# Side-chain preferences of a minibinder against a Burkholderiales DUF2834 protein

A surface built mostly from hydrophobic helices poses a problem of fit. Its aliphatic side chains offer few directional interactions, and any polar group that a binder covers must trade water for a suitable partner. The target here, a DUF2834 domain-containing protein from Burkholderiales, presented such a surface. The sequence used may represent one domain of the protein.

Target sequence: MKPRHLLAAIAVVGLLLPWFYNLQYFAHGGSVLPGVFFQHAFANPLATAITFDVYLAAIAFSVGVGMDRAAGGLRWWAIPLTFLVGLSFALPGYLWWRLGRGAGAVR

The starting design was an 87-residue minibinder that met the target with two helices.

Starting sequence: HHHEIEMQIIKDTLTIVAGLRINIIRHKKNNKIEKEIAELKAAGEGKKRIAELEMQQKILVIQVIIQRITQILLIGRIFSDLEELDN

A model of the two together, with the target as the first chain:
């Protein structure tokens, strides 16, 4: 099995699984208002810690993407993708795309 | 050598994504703990049980912090591995 196919599978799961829970959140009366969302995100010490983990991981990935000059100018789309869709999709999806571009240039 | 680097990238990616999933499980566990604490406080009983539950919450926070350090290191290694593949 090619590594690129594994990354594609991880990306698909990372897209579908969190979006299924996002739909359940809205179906149970959840709100997209930033104040309500962040009130829940910082409601207790554990929620606060998890919120920091998510954003710090997303920032670290974004820095890595910016420094990955060999990927070219299209790499910058991974950053909005991380914050709008989620790191669980953006990370494996970026790597899937990156390894596909490198397949013909692999030494 | 390139196969080893590619497999390392896959393993690190799986670890990062799995960690995000585990944090969801930790959040759900914490919500159950908070509900039980609220019920015990409403009943006016169970101060020892409340203290045990609060300790479990502190352990969950520590686990999240440890995972944070691991995830940042793994992201850094993934990009280092990408650079090695380009050479």
């Amino acid at each position: 099995m090619k590594p690129r196919h594994l990354l594609a599978a991880i990306a698909v799961v990372g897209l579908l699984l969190p979006w299924f829970y996002n739909l359940q959140y809205f179906a149970h009366g959840g709100s997209v208002l930033p104040g309500v969302f962040f009130q829940h995100a910082f409601a207790n010490p554990l929620a606060t810690a998890i919120t920091f983990d998510v954003y710090l991981a997303a920032i670290a990935f974004s820095v890595g993407v910016g420094m990955d000059r060999a990927a070219g100018g299209l790499r910058w789309w991974a950053i909005p993708l991380t914050f709008l869709v989620g790191l669980s999709f953006a990370l494996p999806g970026y790597l899937w795309w990156r390894l596909g571009r490198g397949a013909g240039a692999v030494r | 050598h390139h196969h080893e680097i590619e497999m390392q990238i896959i393993k690190d990616t799986l670890t990062i994504v799995a960690g995000l999933r585990i944090n969801i499980i930790r959040h759900k566990k914490n919500n159950k703990i908070e509900k039980e604490i609220a019920e015990l406080k409403a009943a006016g009983e169970g101060k020892k049980r409340i203290a045990e539950l609060e300790m479990q919450q502190k352990i969950l926070v520590i686990q999240v912090i440890i995972q944070r350090i691991t995830q940042i290191l793994l992201i850094g290694r993934i990009f280092s591995d990408l650079e090695e593949l380009d050479n």

All structures and binding outcomes described here were computed, not measured experimentally. Each mutant was made from, and compared with, the reference, meaning the best design at that point.

## The ends of the binder helices

The mutation L82→Q changed a helix 2 leucine that rested against target L95 and R98. The calculation rated the mutant about level with the starting design, which remained the reference. Glutamine kept the contact with target R98, but both it and binder T13 lost touch with target L95. Those contacts appeared dispensable, perhaps because other binder residues also covered that leucine.

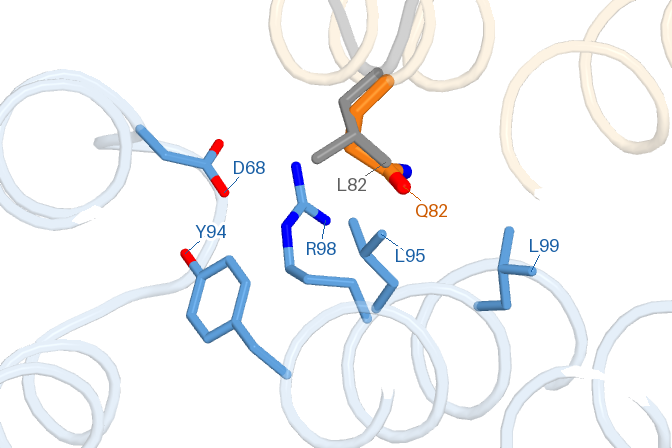
Binder L82→Q near target L95, R98 and L99, with the old side chain in gray, the new one in orange and target residues in blue. In every panel, a dashed line is a polar contact in that particular model; a bond that most other predictions lack is treated as absent in the text.

In helix 1, I10→A shortened an isoleucine lying against target P3, L6 and L7. The modelled interface improved, and this mutant became the reference. Alanine reached the same target residues, while binder H3 and M7 gained contact with target P3 and binder E6 with target L99. The start of the helix may have settled more closely against the target.

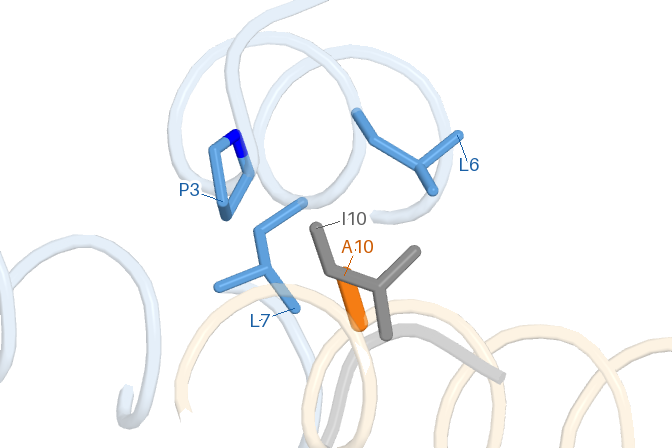
Binder I10→A beside target P3, L6 and L7.

A10→Y put an aromatic ring in place of that alanine, which touched target P3, L6 and L7. The predicted effect was neutral, so alanine stayed. Tyrosine met target L6 and I10 instead, suggesting that a large side chain could find room further along the target helix. Small size alone therefore did not explain the advantage of alanine over isoleucine.

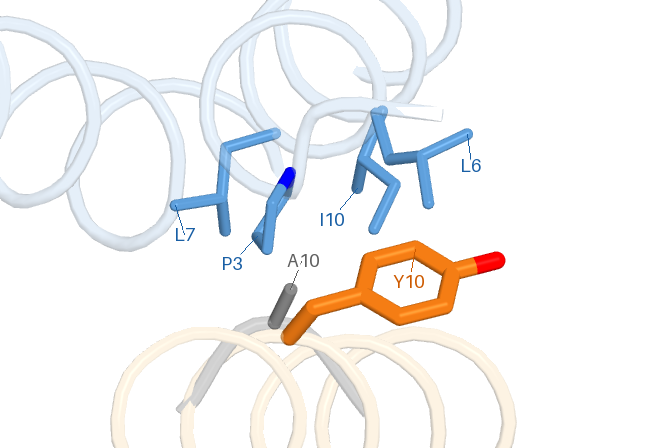
Binder A10→Y with target P3, L6, L7 and I10.

## Around the rim of the interface

Binder K28 leaned on target Y21 before the mutation K28→I. The modelled interface was essentially unchanged, and the mutation was not kept. Isoleucine only grazed the ring, so the more hydrophobic but shorter side chain apparently offered no extra packing.

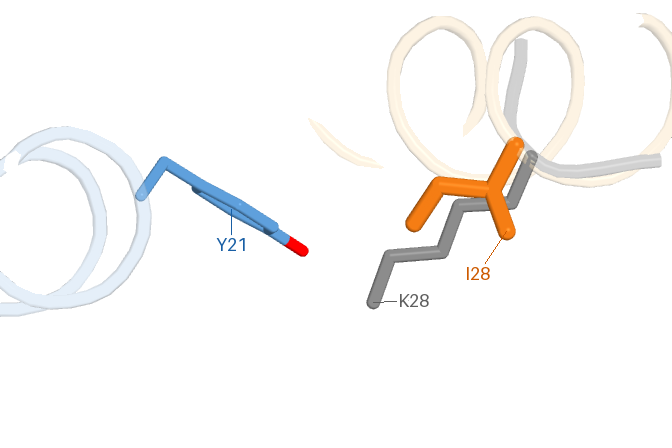
Binder K28→I next to target Y21.

E34→L replaced a glutamate that, in this reference, made only marginal contact with target N44. The calculation showed no preference, and the reference stood. Leucine was just as loosely engaged with the asparagine, as might be expected at the edge of a site.

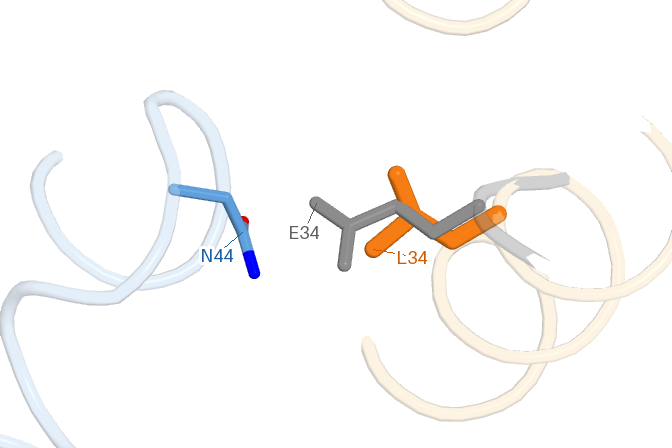
Binder E34→L next to target N44.

L82→W enlarged the leucine that contacted target L95 and R98. This mutant was disfavored by the calculation and set aside. Tryptophan lay against target R98 and L99, while binder I9 lost target L95 and binder F79 lost target D68. Because glutamine had also given up target L95 without penalty, the likelier cause was the bulky indole disturbing the packing around it.

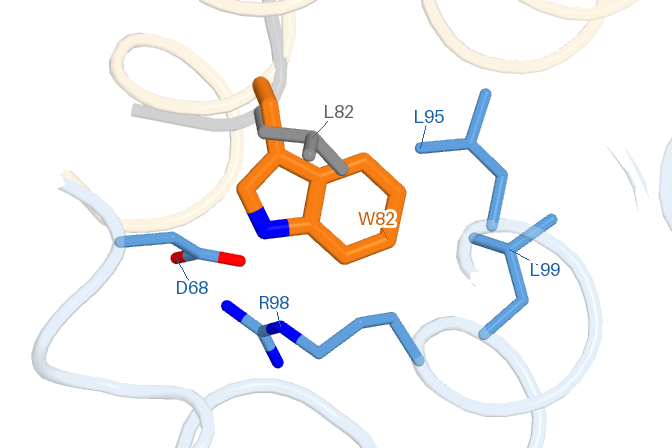
Binder L82→W among target D68, L95, R98 and L99.

The lysine altered in K11→L had no consistent partner on the target. The predicted effect was negligible, and lysine was retained. Leucine merely brushed target L6, probably burying too little surface to matter.

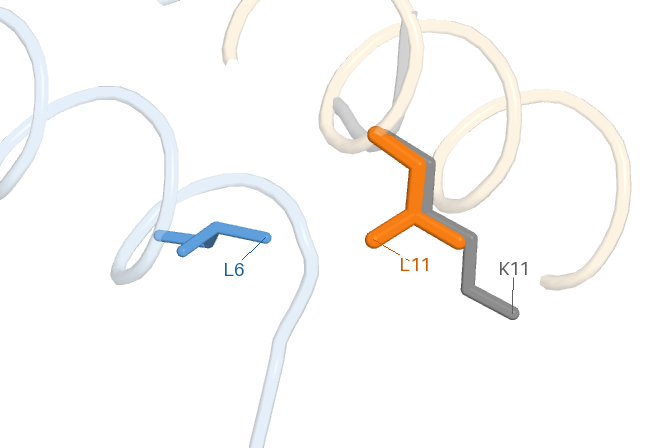
Binder K11→L near target L6.

M7→F exchanged a methionine resting on target P3 for an aromatic residue. The modelled interface neither improved nor deteriorated, leaving the reference in place. Phenylalanine sat against the same proline. Aromatic rings often pair well with proline, but here the ring seemed to add nothing beyond what methionine supplied.

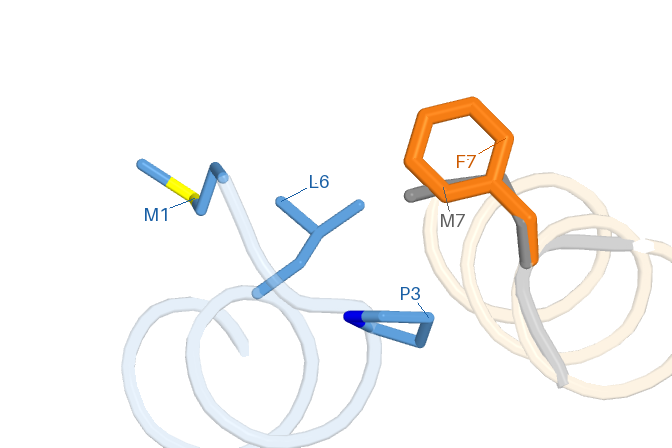
Binder M7→F with target M1, P3 and L6.

I24→Y was made at a residue in slight contact with target Y21. The calculation ranked the mutant alongside the reference, and it was not carried forward. The new tyrosine packed against target Y21, but binder K28 lost its own contact with that ring, so one interaction may simply have replaced another.

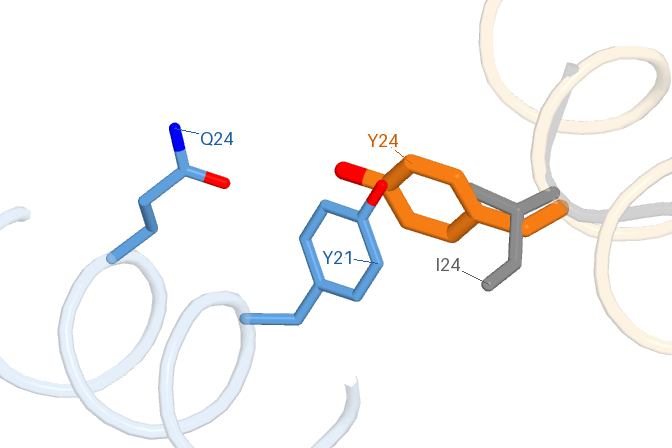
Binder I24→Y beside target Y21 and Q24.

## Helix 1 and the target's N-terminal segment

A10→V added a branch to the alanine facing target P3, L6 and L7. No clear predicted effect followed, and alanine remained. Valine held the same contacts, while binder M7 gained target L6 and binder R21 lost target L17. Since valine shares the β-branching of isoleucine, branching alone was unlikely to explain the poorer showing of the starting residue.

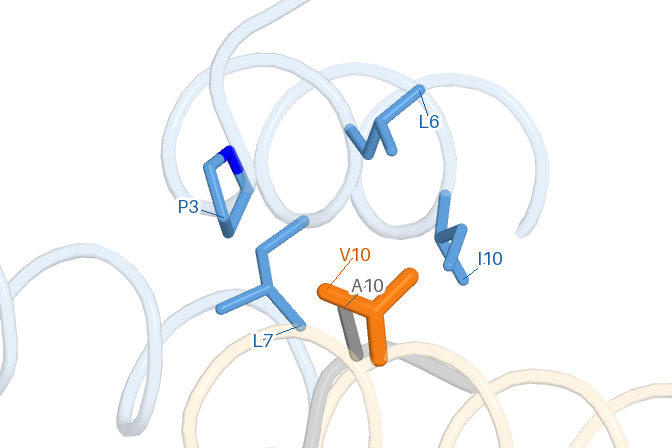
Binder A10→V facing target P3, L6, L7 and I10.

With M7→L, the flexible methionine on target P3 gave way to a branched aliphatic residue. The mutant was neither favored nor disfavored, and the reference was unchanged. Leucine preserved the proline contact, which suggested that this position did not demand a particular shape.

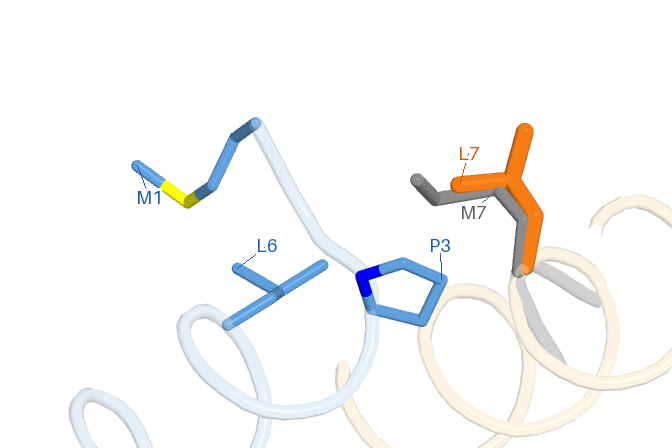
Binder M7→L near target M1, P3 and L6.

A10→L lengthened the side chain that met target P3, L6 and L7. The modelled interface held about steady, and the mutation was not adopted. Leucine kept those partners, although binder T13 lost target I10 and binder K28 lost target Y21. The contacts did not explain why leucine matched alanine when its isomer isoleucine had not.

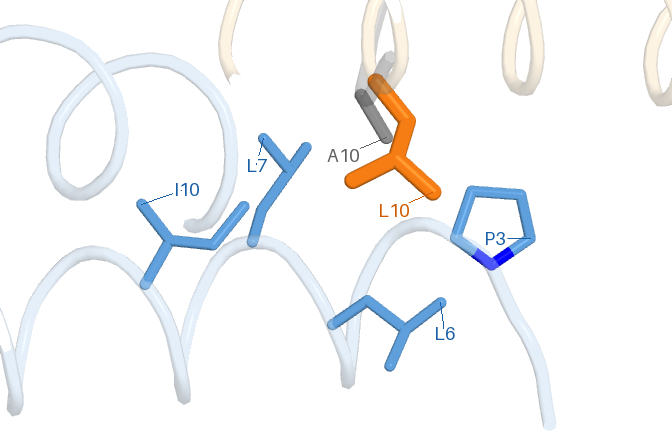
Binder A10→L against target P3, L6, L7 and I10.

M7→K introduced a charge where methionine covered target P3. The calculation was indifferent to the change, so methionine stayed. Lysine only skimmed the proline. Together with the phenylalanine and leucine mutants, this implied that close packing at binder position 7 contributed little.

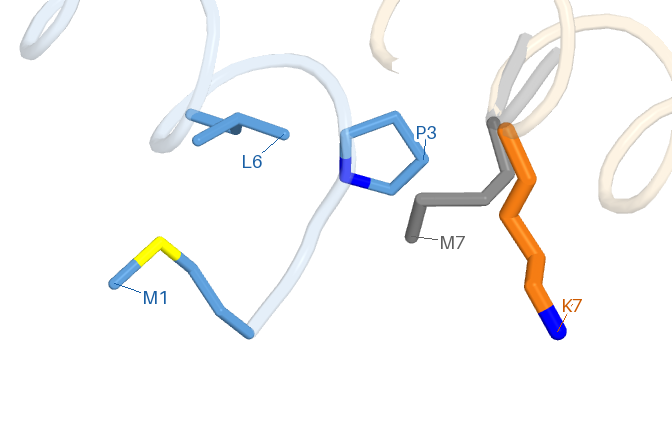
Binder M7→K beside target M1, P3 and L6.

## The middle of the two helices

R68→A removed a helix 2 arginine that formed a salt bridge with target D53, donated a hydrogen bond to the backbone of target A49, and lay against target D53 and L56. The predicted effect was large and positive, and the mutant became the reference, now carrying I10→A and R68→A.

Alanine touched only target D53. Elsewhere, binder Q67 gained a hydrogen bond to that aspartate, binder L20 exchanged target S88 for V54, and binder K28 lost target Y21. A plausible reading is that arginine was too bulky, or too costly to strip of water, for its polar bonds to compensate. Alanine may have let the helices seat better while a neighboring glutamine partnered the carboxylate.

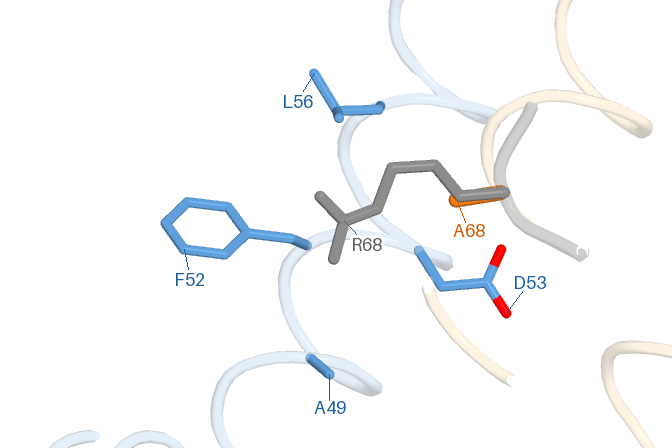
Binder R68→A with target A49, F52, D53 and L56.

R21→L replaced a helix 1 arginine that was hydrogen-bonded to target S88 in the new reference. The mutant was favored by the calculation and became the reference in turn. Leucine packed against target P18, and binder L20 regained target S88. This largely nonpolar part of the target probably suited an aliphatic side chain better than a charged one, even at the price of a hydrogen bond.

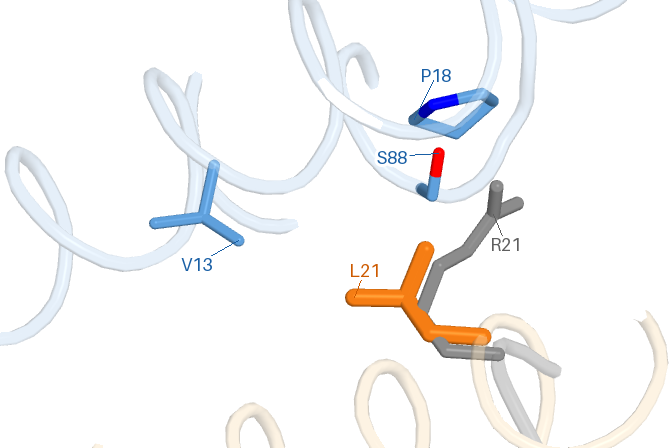
Binder R21→L among target V13, P18 and S88.

## On either side of the center

E34→L was tested again on this background, where the glutamate still scarcely reached target N44. The predicted effect was neutral, and glutamate was kept. Leucine now made fuller contact with the asparagine, but a hydrocarbon set against a polar amide presumably gained little.

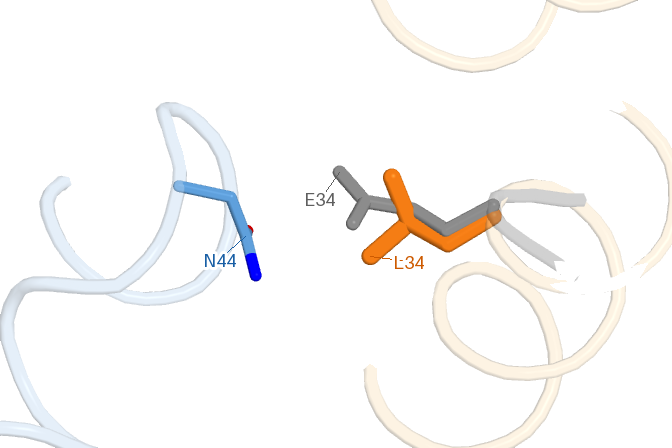
Binder E34→L alongside target N44.

F79→N replaced a phenylalanine that spanned target F61, G64, V65, D68 and Y94. The calculation placed the mutant about level with the reference, which was retained. Asparagine touched only target G64. The contacts did not explain why so much packing could be lost without cost, a reminder that a well-surrounded residue need not be an essential one.

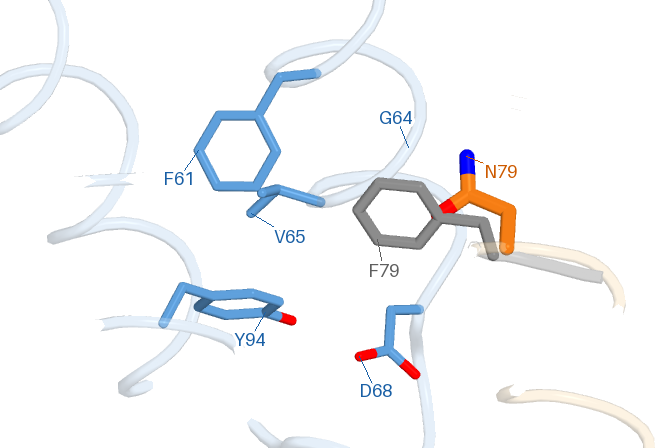
Binder F79→N with target F61, G64, V65, D68 and Y94.

V64→T swapped a methyl group for a hydroxyl on a valine in contact with target A49, I50 and D53. The modelled interface fared much as before, and valine remained. Threonine kept target A49 and I50 but not D53, its similar shape probably preserving enough of the fit.

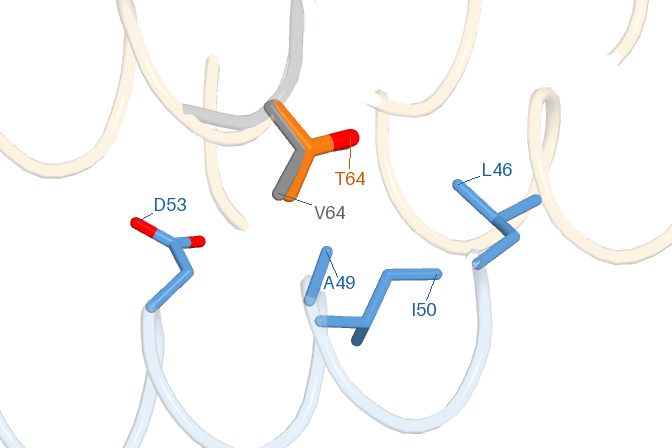
Binder V64→T near target L46, A49, I50 and D53.

A10→N placed an amide where alanine met target P3, L6 and L7. The modelled interface deteriorated, and the mutation was rejected. Asparagine hydrogen-bonded to the backbone of target P3 and still touched target P3 and L6, but no longer L7. Binder E6 also lost target L99, while binder I72 gained target A60. Larger residues had been tolerated here, albeit on an earlier reference, so the likely cost was holding a short polar side chain against a hydrophobic patch.

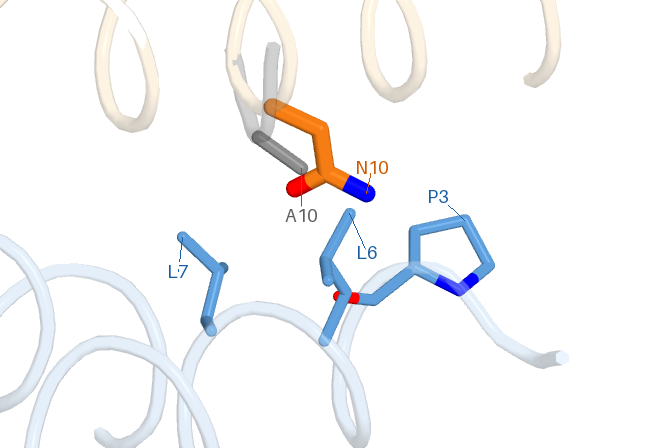
Binder A10→N facing target P3, L6 and L7.

## The interface as a whole

The best design combined I10→A, R68→A and R21→L. The calculation favored it over the starting design by a wide margin, and its interface was predicted with confidence.

Final sequence: HHHEIEMQIAKDTLTIVAGLLINIIRHKKNNKIEKEIAELKAAGEGKKRIAELEMQQKILVIQVIIQAITQILLIGRIFSDLEELDN

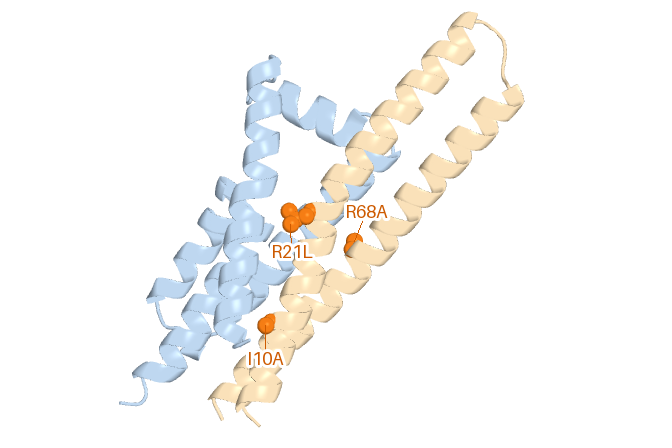
The final complex, with the target in pale blue, the binder in pale orange and the side chains changed by I10→A, R21→L and R68→A as orange spheres.

The predictions favored a largely nonpolar face extending along both binder helices. On helix 1, A10, T13, V17, L20 and L21 together covered target residues including L7, I10, P18, S88 and P92. On helix 2, V61, V64, A68 and I75 followed the target helix from P45 to F61. Neutral amides served the polar sites, with binder N23 and Q67 bonding to target D53 and binder N30 to target N44. Most of these positions were never mutated, so their roles were inferred from the model alone.

The clearest predicted preferences were for alanine at binder position 68, opposite target D53, and for leucine at position 21, against target P18. Binder position 10 did comparably well with alanine, valine, leucine or tyrosine, and position 82 with leucine or glutamine. Binder positions 7, 11, 24, 28, 34, 64 and 79 were insensitive to the mutations tried, and extra hydrophobicity at the rim brought no predicted gain.

The calculation disfavored isoleucine and asparagine at binder position 10, tryptophan at 82, and arginine at 21 and 68. Both arginines and the asparagine made hydrogen bonds to the target, yet at each of those positions the predictions favored a smaller, nonpolar side chain.